Side-chain substitutions in a minibinder against a TY-Chap domain protein

The target is a TY-Chap N-terminal domain-containing protein from Actinomycetes.

Target sequence: MTGWDEFAAGLAEELAALPEGAIVKVIQSSSTSEVGPYAQFLQTADRVWAELVSDKWLNSAAQAGAAGNDLIAGAGWQLPDFQHGDNWWIELPWPIRTADYARLATMVVVGLRDALHVPAPTDLVYRAWNENTGNTPLELPALGLSRAG

Starting binder sequence: MKKVKFYDEELGRYVKLVDEESAELYKSLSKEQKLEVSERMVKKFGSYGLGYNDEEVREEFLKIYDEVQ

All structures and effects on binding described here are computed predictions, not laboratory measurements.

Q: What does Glu39→Asp, in the binder's second helix, do to the starting design?

A: Computed binding goes down. Glu39 forms a salt bridge with target Lys56 and rests against target Trp57, whereas the Asp39 candidate cannot be placed reliably. Aspartate keeps the charge but is one carbon shorter, so reach probably matters. The starting design remains the parent sequence, on which the next candidate is built.

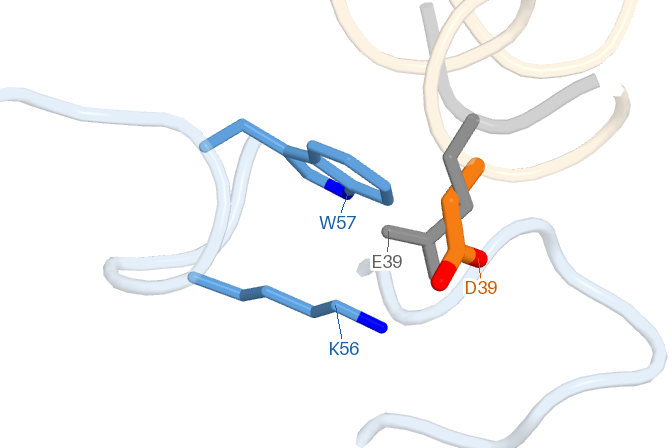
Glu39→Asp beside target Lys56 and Trp57, with the old side chain gray, the new one orange and target residues blue. Throughout, dashed lines are the polar contacts of just the one model drawn; some don't hold up in repeat predictions, and the text doesn't count them.

Q: How does Ser47→Pro/Leu50→Pro/Glu60→Tyr fare?

A: It scores below the parent sequence. In the binder's loop, Ser47 hydrogen-bonds to target Gln40 and Glu51, and Leu50 lies against target Ile23, Lys25, Gln40 and Trp129. Glu60, in the binder's third helix, has no lasting partner. The candidate's position is uncertain; the prolines may distort the loop, though no substitution is tested alone.

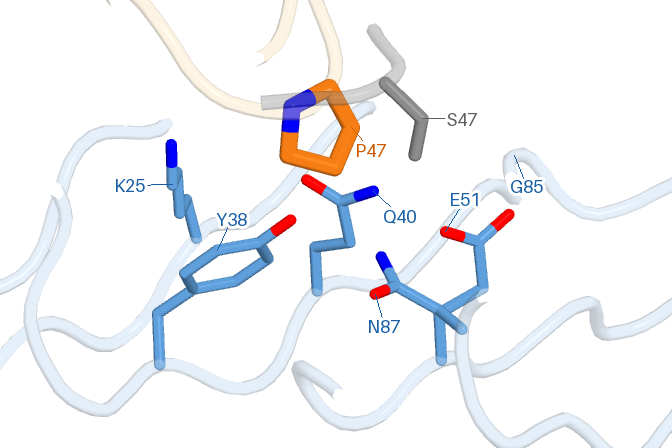
Ser47→Pro laid onto the earlier pose, near target Tyr38, Gln40 and Glu51.

Q: What about Leu11→Pro, in another binder loop?

A: This is a poorer predicted binder. Leu11 only grazes target Phe82, yet with proline no dependable complex emerges. So slight a contact explains little, and proline's rigid backbone may instead upset the loop's shape.

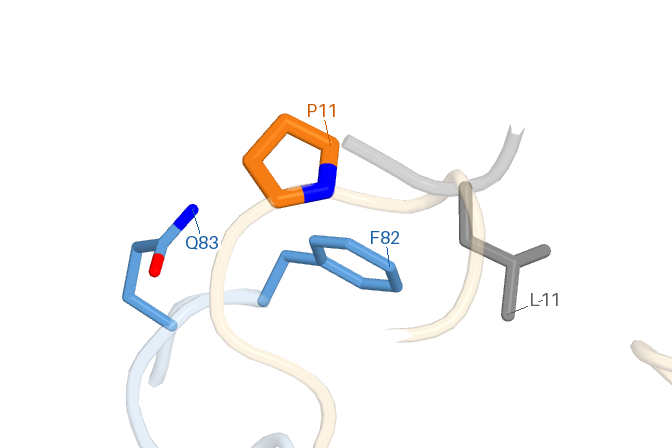
Leu11→Pro laid onto the earlier pose, near target Phe82 and Gln83.

Q: What follows from Leu11→Glu/Arg13→Val?

A: Computed binding drops. Arg13, on the binder's second strand, lies against target Phe82, which binder Leu11 brushes. The candidate has no clear placement. A short valine may cover the ring less well, and glutamate may be unwelcome beside it, but the two effects cannot be separated.

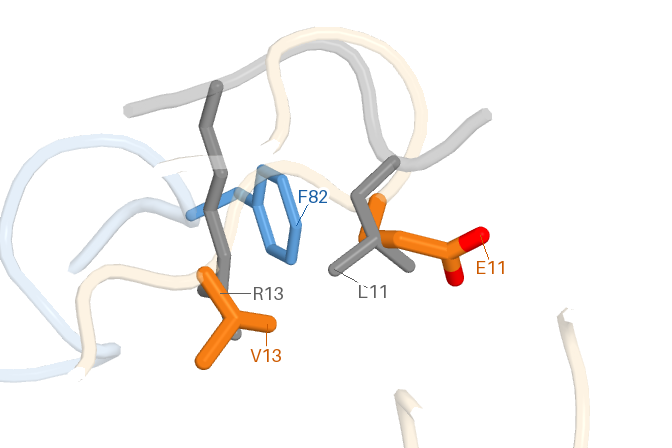
Leu11→Glu/Arg13→Val laid onto the earlier pose, beside target Phe82.

Q: How does Lys16→Arg/Phe45→Tyr/Tyr52→Trp compare?

A: It scores above the parent sequence and takes its place. On the binder's second strand, Arg16 keeps lysine's salt bridge to target Glu131 and adds contact with target Ile23. Binder Tyr45 skims target Val35, where Phe45 had a backbone hydrogen bond to target Lys25. Trp52, in the binder's loop, grazes target Arg127 as tyrosine did, and also target Thr32.

The binder shifts, bringing its Lys3 against target Trp129 and near the like-charged Arg127, while its Ser47, Leu50 and Asp54 each lose a contact. The gain cannot be assigned to any one substitution.

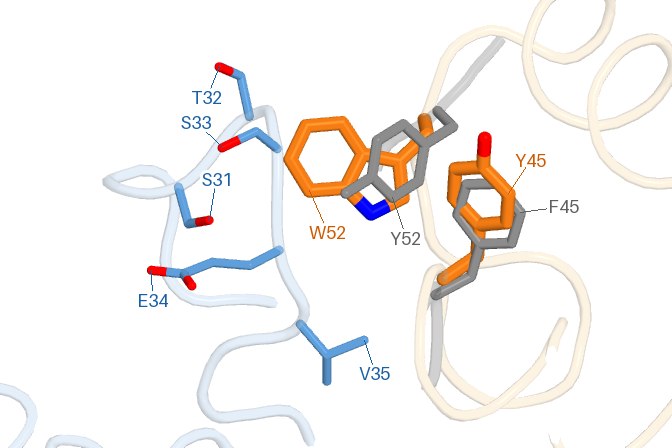
Phe45→Tyr/Tyr52→Trp near target Thr32, Glu34 and Val35, with the old binder laid onto the new pose.

Q: What happens with the charge reversal Arg16→Glu?

A: Computed binding goes down. The salt bridge to target Glu131 and the contact with target Ile23 give way to two negative charges close together, and the binder moves. Its Ser47 and Asp54 regain hydrogen bonds, but these apparently cannot offset the repulsion.

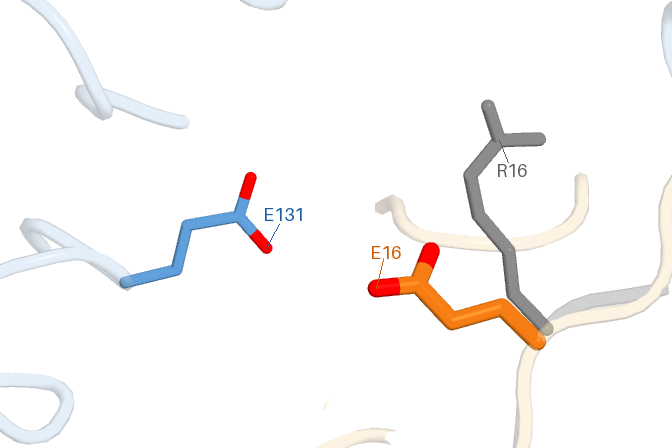
Arg16→Glu beside target Glu131, with the old binder laid onto the new pose.

Q: Where does Lys3→Ala/Lys43→Leu/Tyr48→His land?

A: It scores far below the parent sequence. Binder Lys3 lies against target Trp129 and Asn135, binder Lys43 brushes target Val35 and Trp57, and binder Tyr48 meets target Gln40. The candidate cannot be positioned with confidence. Smaller side chains at positions 3 and 48 may give up useful packing, although any of the three could be responsible.

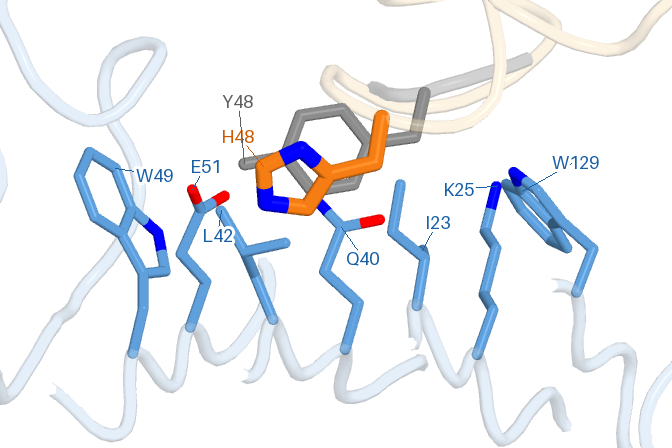
Tyr48→His among target Ile23, Gln40, Leu42 and Trp49.

Q: What does Lys5→Arg do on the binder's first strand?

A: It gives a better predicted binder and is carried forward. Both side chains lie against target Glu131 and form a salt bridge with it; arginine's broad, flat charged group may pair better with the carboxylate. Elsewhere, binder Ser47 gains contact with target Tyr38 and binder Tyr48 with target Ile23, although binder Glu39 nears the like-charged target Asp86.

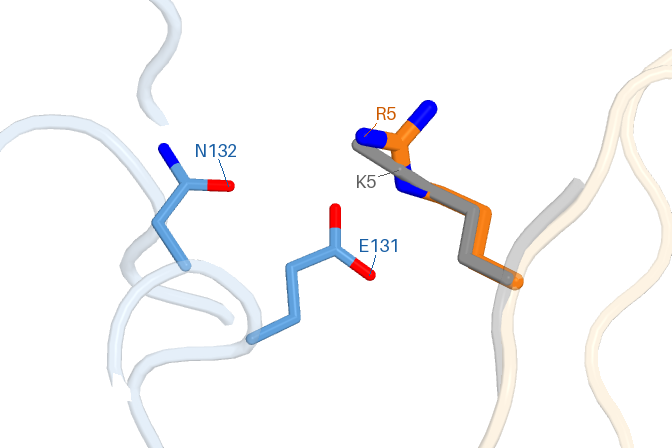
Lys5→Arg beside target Glu131 and Asn132.

Q: And Asp54→Trp, in the binder's third helix?

A: Computed binding falls sharply. In this parent sequence, Asp54 makes a salt bridge with target Arg127; with tryptophan, the arrangement of the complex is uncertain. Losing the charge, adding a bulky ring, or both could account for the fall.

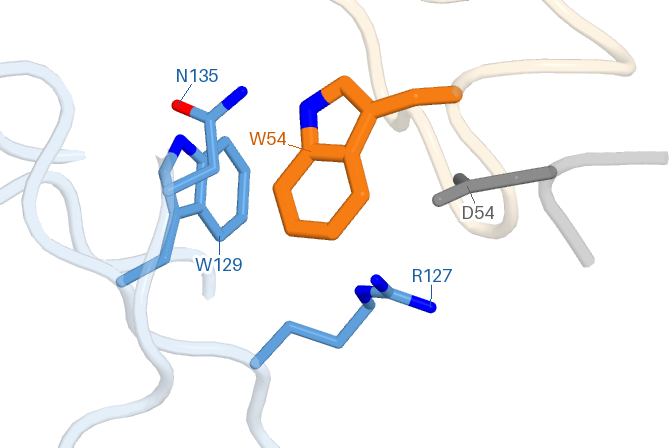
Asp54→Trp near target Arg127, Trp129 and Asn135.

Q: How does the binder's loop respond to Leu50→Ile?

A: The candidate is a much poorer predicted binder. Leu50's backbone hydrogen bond to target Lys25 is replaced by packing against target Lys25 and Trp129. Isoleucine branches closer to the backbone and may alter the loop's geometry, but the contacts alone do not explain so large a loss.

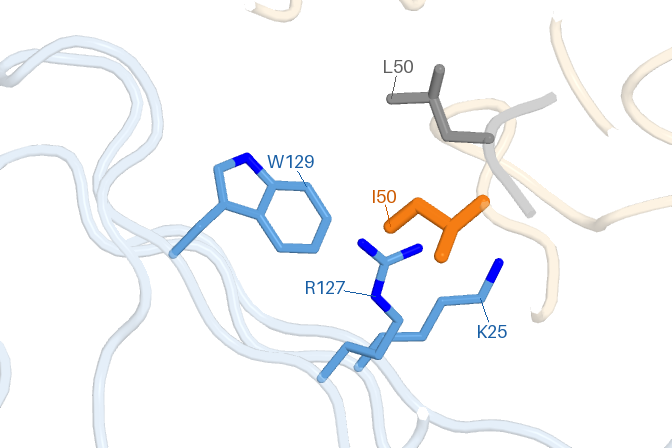
Leu50→Ile near target Lys25, Arg127 and Trp129.

Q: What is the effect of Leu11→Thr/Tyr48→Phe?

A: Computed binding goes down. Binder position 11 still just grazes target Phe82. Binder Phe48 keeps tyrosine's contacts with target Ile23 and Gln40 and adds target Phe41, Leu42 and Trp49, while the binder shifts and its Lys3 leaves target Trp129. The cause is unclear, but wider packing at one position evidently does not ensure a better prediction.

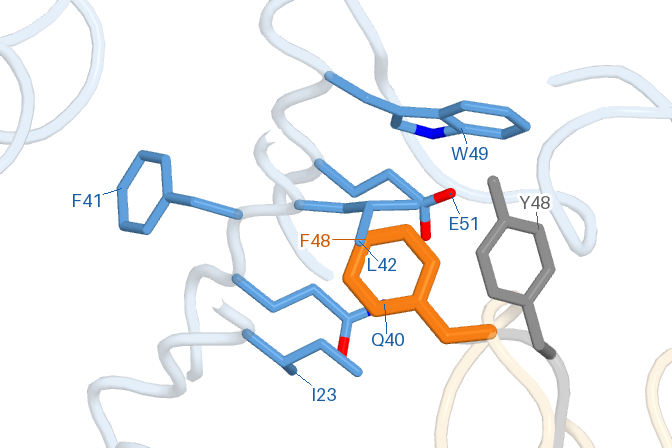
Tyr48→Phe among target Ile23, Gln40, Leu42 and Trp49, with the old binder laid onto the new pose.

Q: How do the neighbouring substitutions Leu50→Met/Gly51→Asn fare?

A: Together they score below the parent sequence. Binder Leu50 and Gly51 make backbone hydrogen bonds to target Lys25 and Arg127, respectively. Both bonds disappear: Met50 rests against target Ile27, and Asn51 finds no steady partner. This suggests that the loop's backbone fits less well.

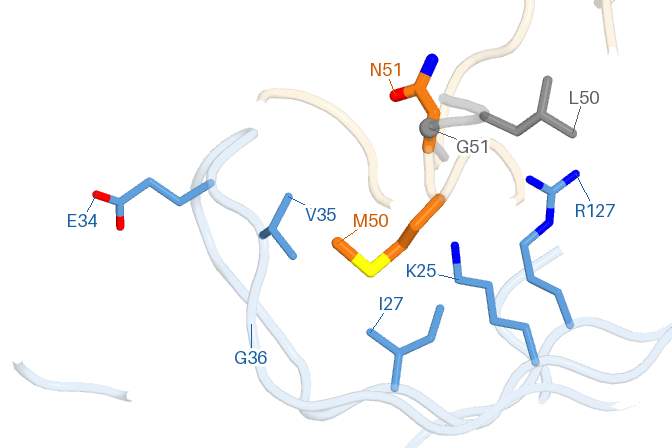
Leu50→Met/Gly51→Asn near target Lys25, Ile27 and Arg127, with the old binder laid onto the new pose.

Q: What comes of Arg13→Tyr/Lys43→Trp?

A: Computed binding drops a long way. Binder Arg13 lies along target Phe82 and hydrogen-bonds to its backbone, while binder Lys43 leans on target Trp57. No reliable placement is found for the candidate. Rigid rings may fit poorly where long, flexible side chains sat, though either substitution could dominate.

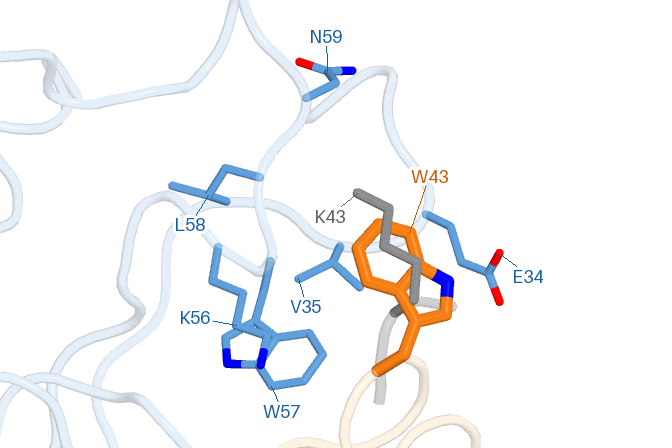
Lys43→Trp near target Glu34, Val35 and Trp57.

Q: Where does Leu11→Tyr/Leu35→Ile/Lys43→Gln stand?

A: It scores far below the parent sequence. Leu35, in the binder's second helix, sits against target Phe82, which binder Leu11 touches lightly, and binder Lys43 meets target Trp57. The new contacts are too uncertain to read. Disturbed packing around Phe82 is one possible cause, and the loss of the lysine another.

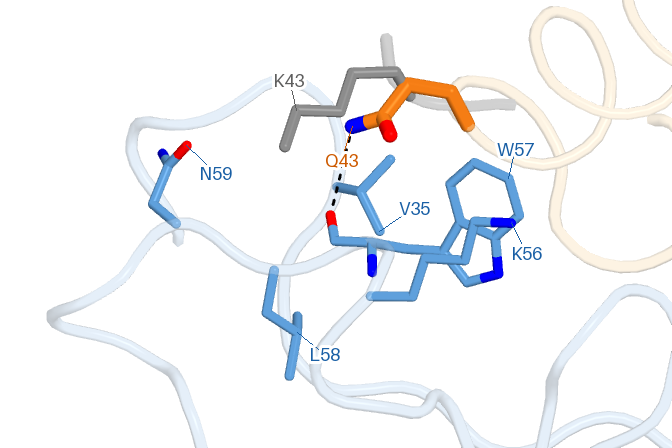
Lys43→Gln near target Val35, Lys56 and Trp57.

Q: What does Arg16→Leu/Lys43→Ala do?

A: It makes a much poorer predicted binder. Binder Leu16 merely brushes target Trp129, giving up arginine's salt bridge to target Glu131 and its contact with target Ile23. Binder Tyr48 also leaves Ile23. Since binder Ala43 still touches target Trp57, the lost salt bridge is a plausible cause, although it is not isolated.

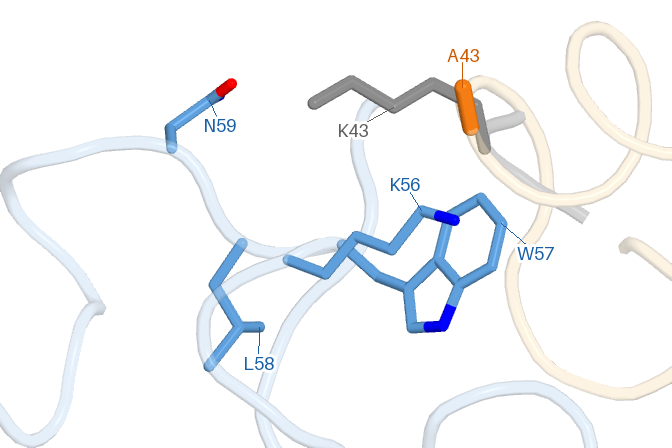
Lys43→Ala near target Lys56 and Trp57.

Q: How about Arg5→Phe/Gly46→Arg/Gly51→Pro?

A: Computed binding goes down steeply. Binder Arg5 pairs with target Glu131, binder Gly46 skims target Lys25, Val35 and Tyr38, and binder Gly51 hydrogen-bonds through its backbone to target Arg127. The candidate has no trustworthy position. A lost charge, crowding and a stiffened loop could all contribute.

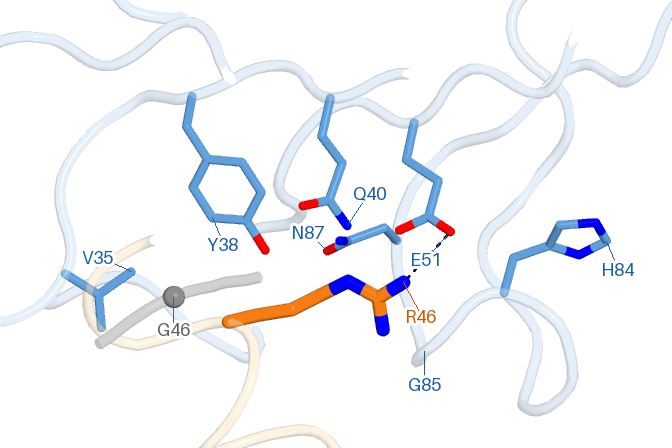
Gly46→Arg near target Val35, Tyr38 and Gln40.

Q: What happens with Ser38→Ile, in the binder's second helix?

A: Computed binding goes up, and Ile38 joins the parent sequence. Serine has no steady contact, whereas isoleucine reaches target Phe82. As the binder shifts, its Leu11 settles against that ring too and its Arg13 meets target Gln83, while its Lys3 leaves target Trp129. Fuller nonpolar cover for Phe82 probably explains the gain.

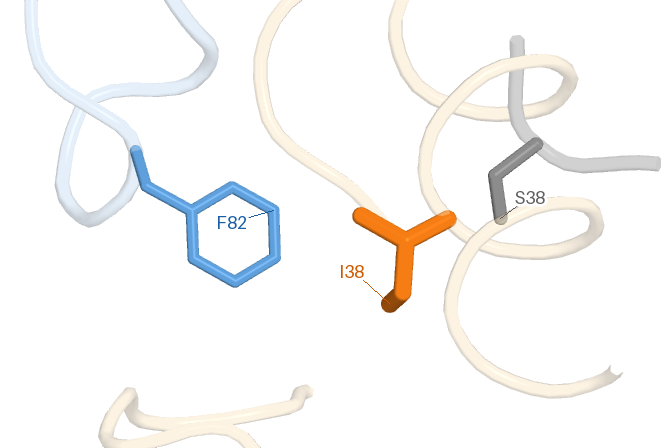
Ser38→Ile beside target Phe82.

Q: How does Arg16→Lys/Trp52→Glu compare?

A: It is a better predicted binder, and both substitutions are kept. In the shifted parent sequence, Arg16 only grazes target Leu42; lysine restores the salt bridge to target Glu131. Binder Glu52 gives up tryptophan's contact with target Arg127, keeps the packing on target Trp129 and the backbone hydrogen bond to target Asn135, and adds a salt bridge to target Arg147. Either charge pair, or both, may supply the gain.

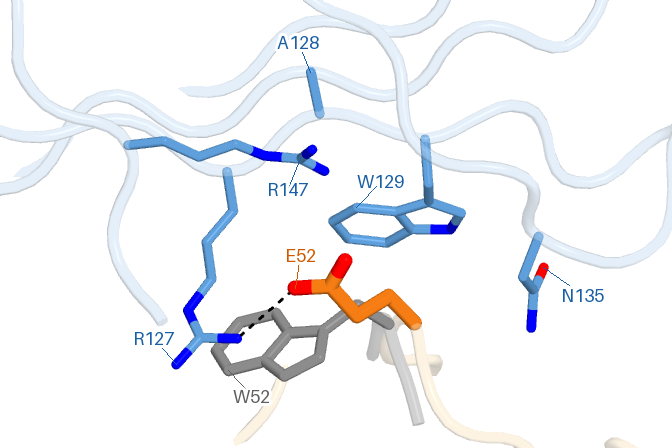
Trp52→Glu near target Arg127, Trp129, Asn135 and Arg147.

Q: What does Gly51→Met do in the binder's loop?

A: It scores below the parent sequence, so glycine stays. Gly51 lightly touches target Trp129 and Asn135, and methionine gains a backbone hydrogen bond to Trp129. However, binder Lys43, Tyr48 and Glu52 lose their respective contacts with target Val35, Trp49 and Arg147. Making room for a side chain may pull the loop out of position.

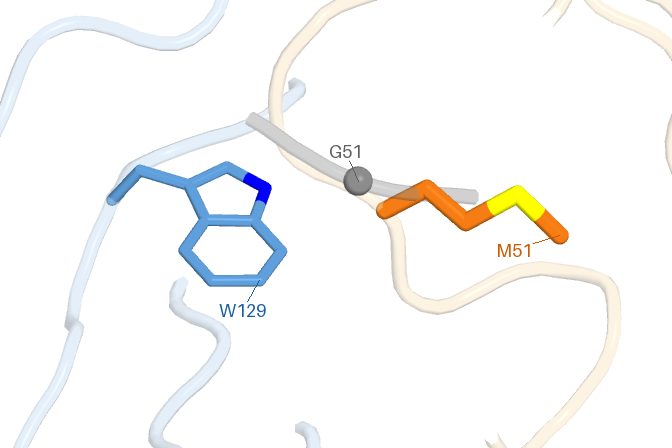
Gly51→Met beside target Trp129.

The best design overall carries Lys5→Arg/Ser38→Ile/Phe45→Tyr/Tyr52→Glu relative to the start, with position 16 back at lysine. It is a far better predicted binder than the starting design, and its interface is modelled with confidence.

Final binder sequence: MKKVRFYDEELGRYVKLVDEESAELYKSLSKEQKLEVIERMVKKYGSYGLGENDEEVREEFLKIYDEVQ

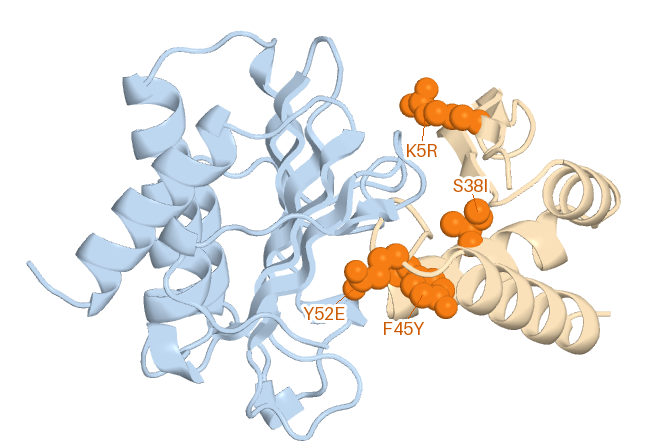
The whole final complex, with the target pale blue, the binder pale orange and the side chains that differ from the start as orange spheres.

The predictions favor a binder that surrounds target Phe82 with nonpolar side chains, here Leu11, Leu35 and Ile38, while its Arg13 lies alongside and hydrogen-bonds to the target backbone. Target Trp57 is covered by binder Glu39, Val42 and Lys43. Matched charges are also favored: binder Arg5 and Lys16 toward target Glu131, binder Glu39 toward target Lys56, binder Lys43 toward target Glu34, and binder Glu52 toward target Arg147.

Against the target's strands, the favored binder loop keeps a small polar Ser47 for target Glu51, a Tyr48 that both packs and hydrogen-bonds around target Leu42 and Trp49, and Leu50 followed by a flexible Gly51. Binder Lys3 and Asp54 supply hydrogen bonds to target Asn135.

Single substitutions in the binder argue against a shorter acid at position 39, a negative charge at 16, proline at 11, isoleucine at 50, methionine at 51 and tryptophan at 54. Replacing binder Arg13, Lys43 or Tyr48 also accompanies poorer predicted binding, but only in combinations, so the case for keeping each is less certain.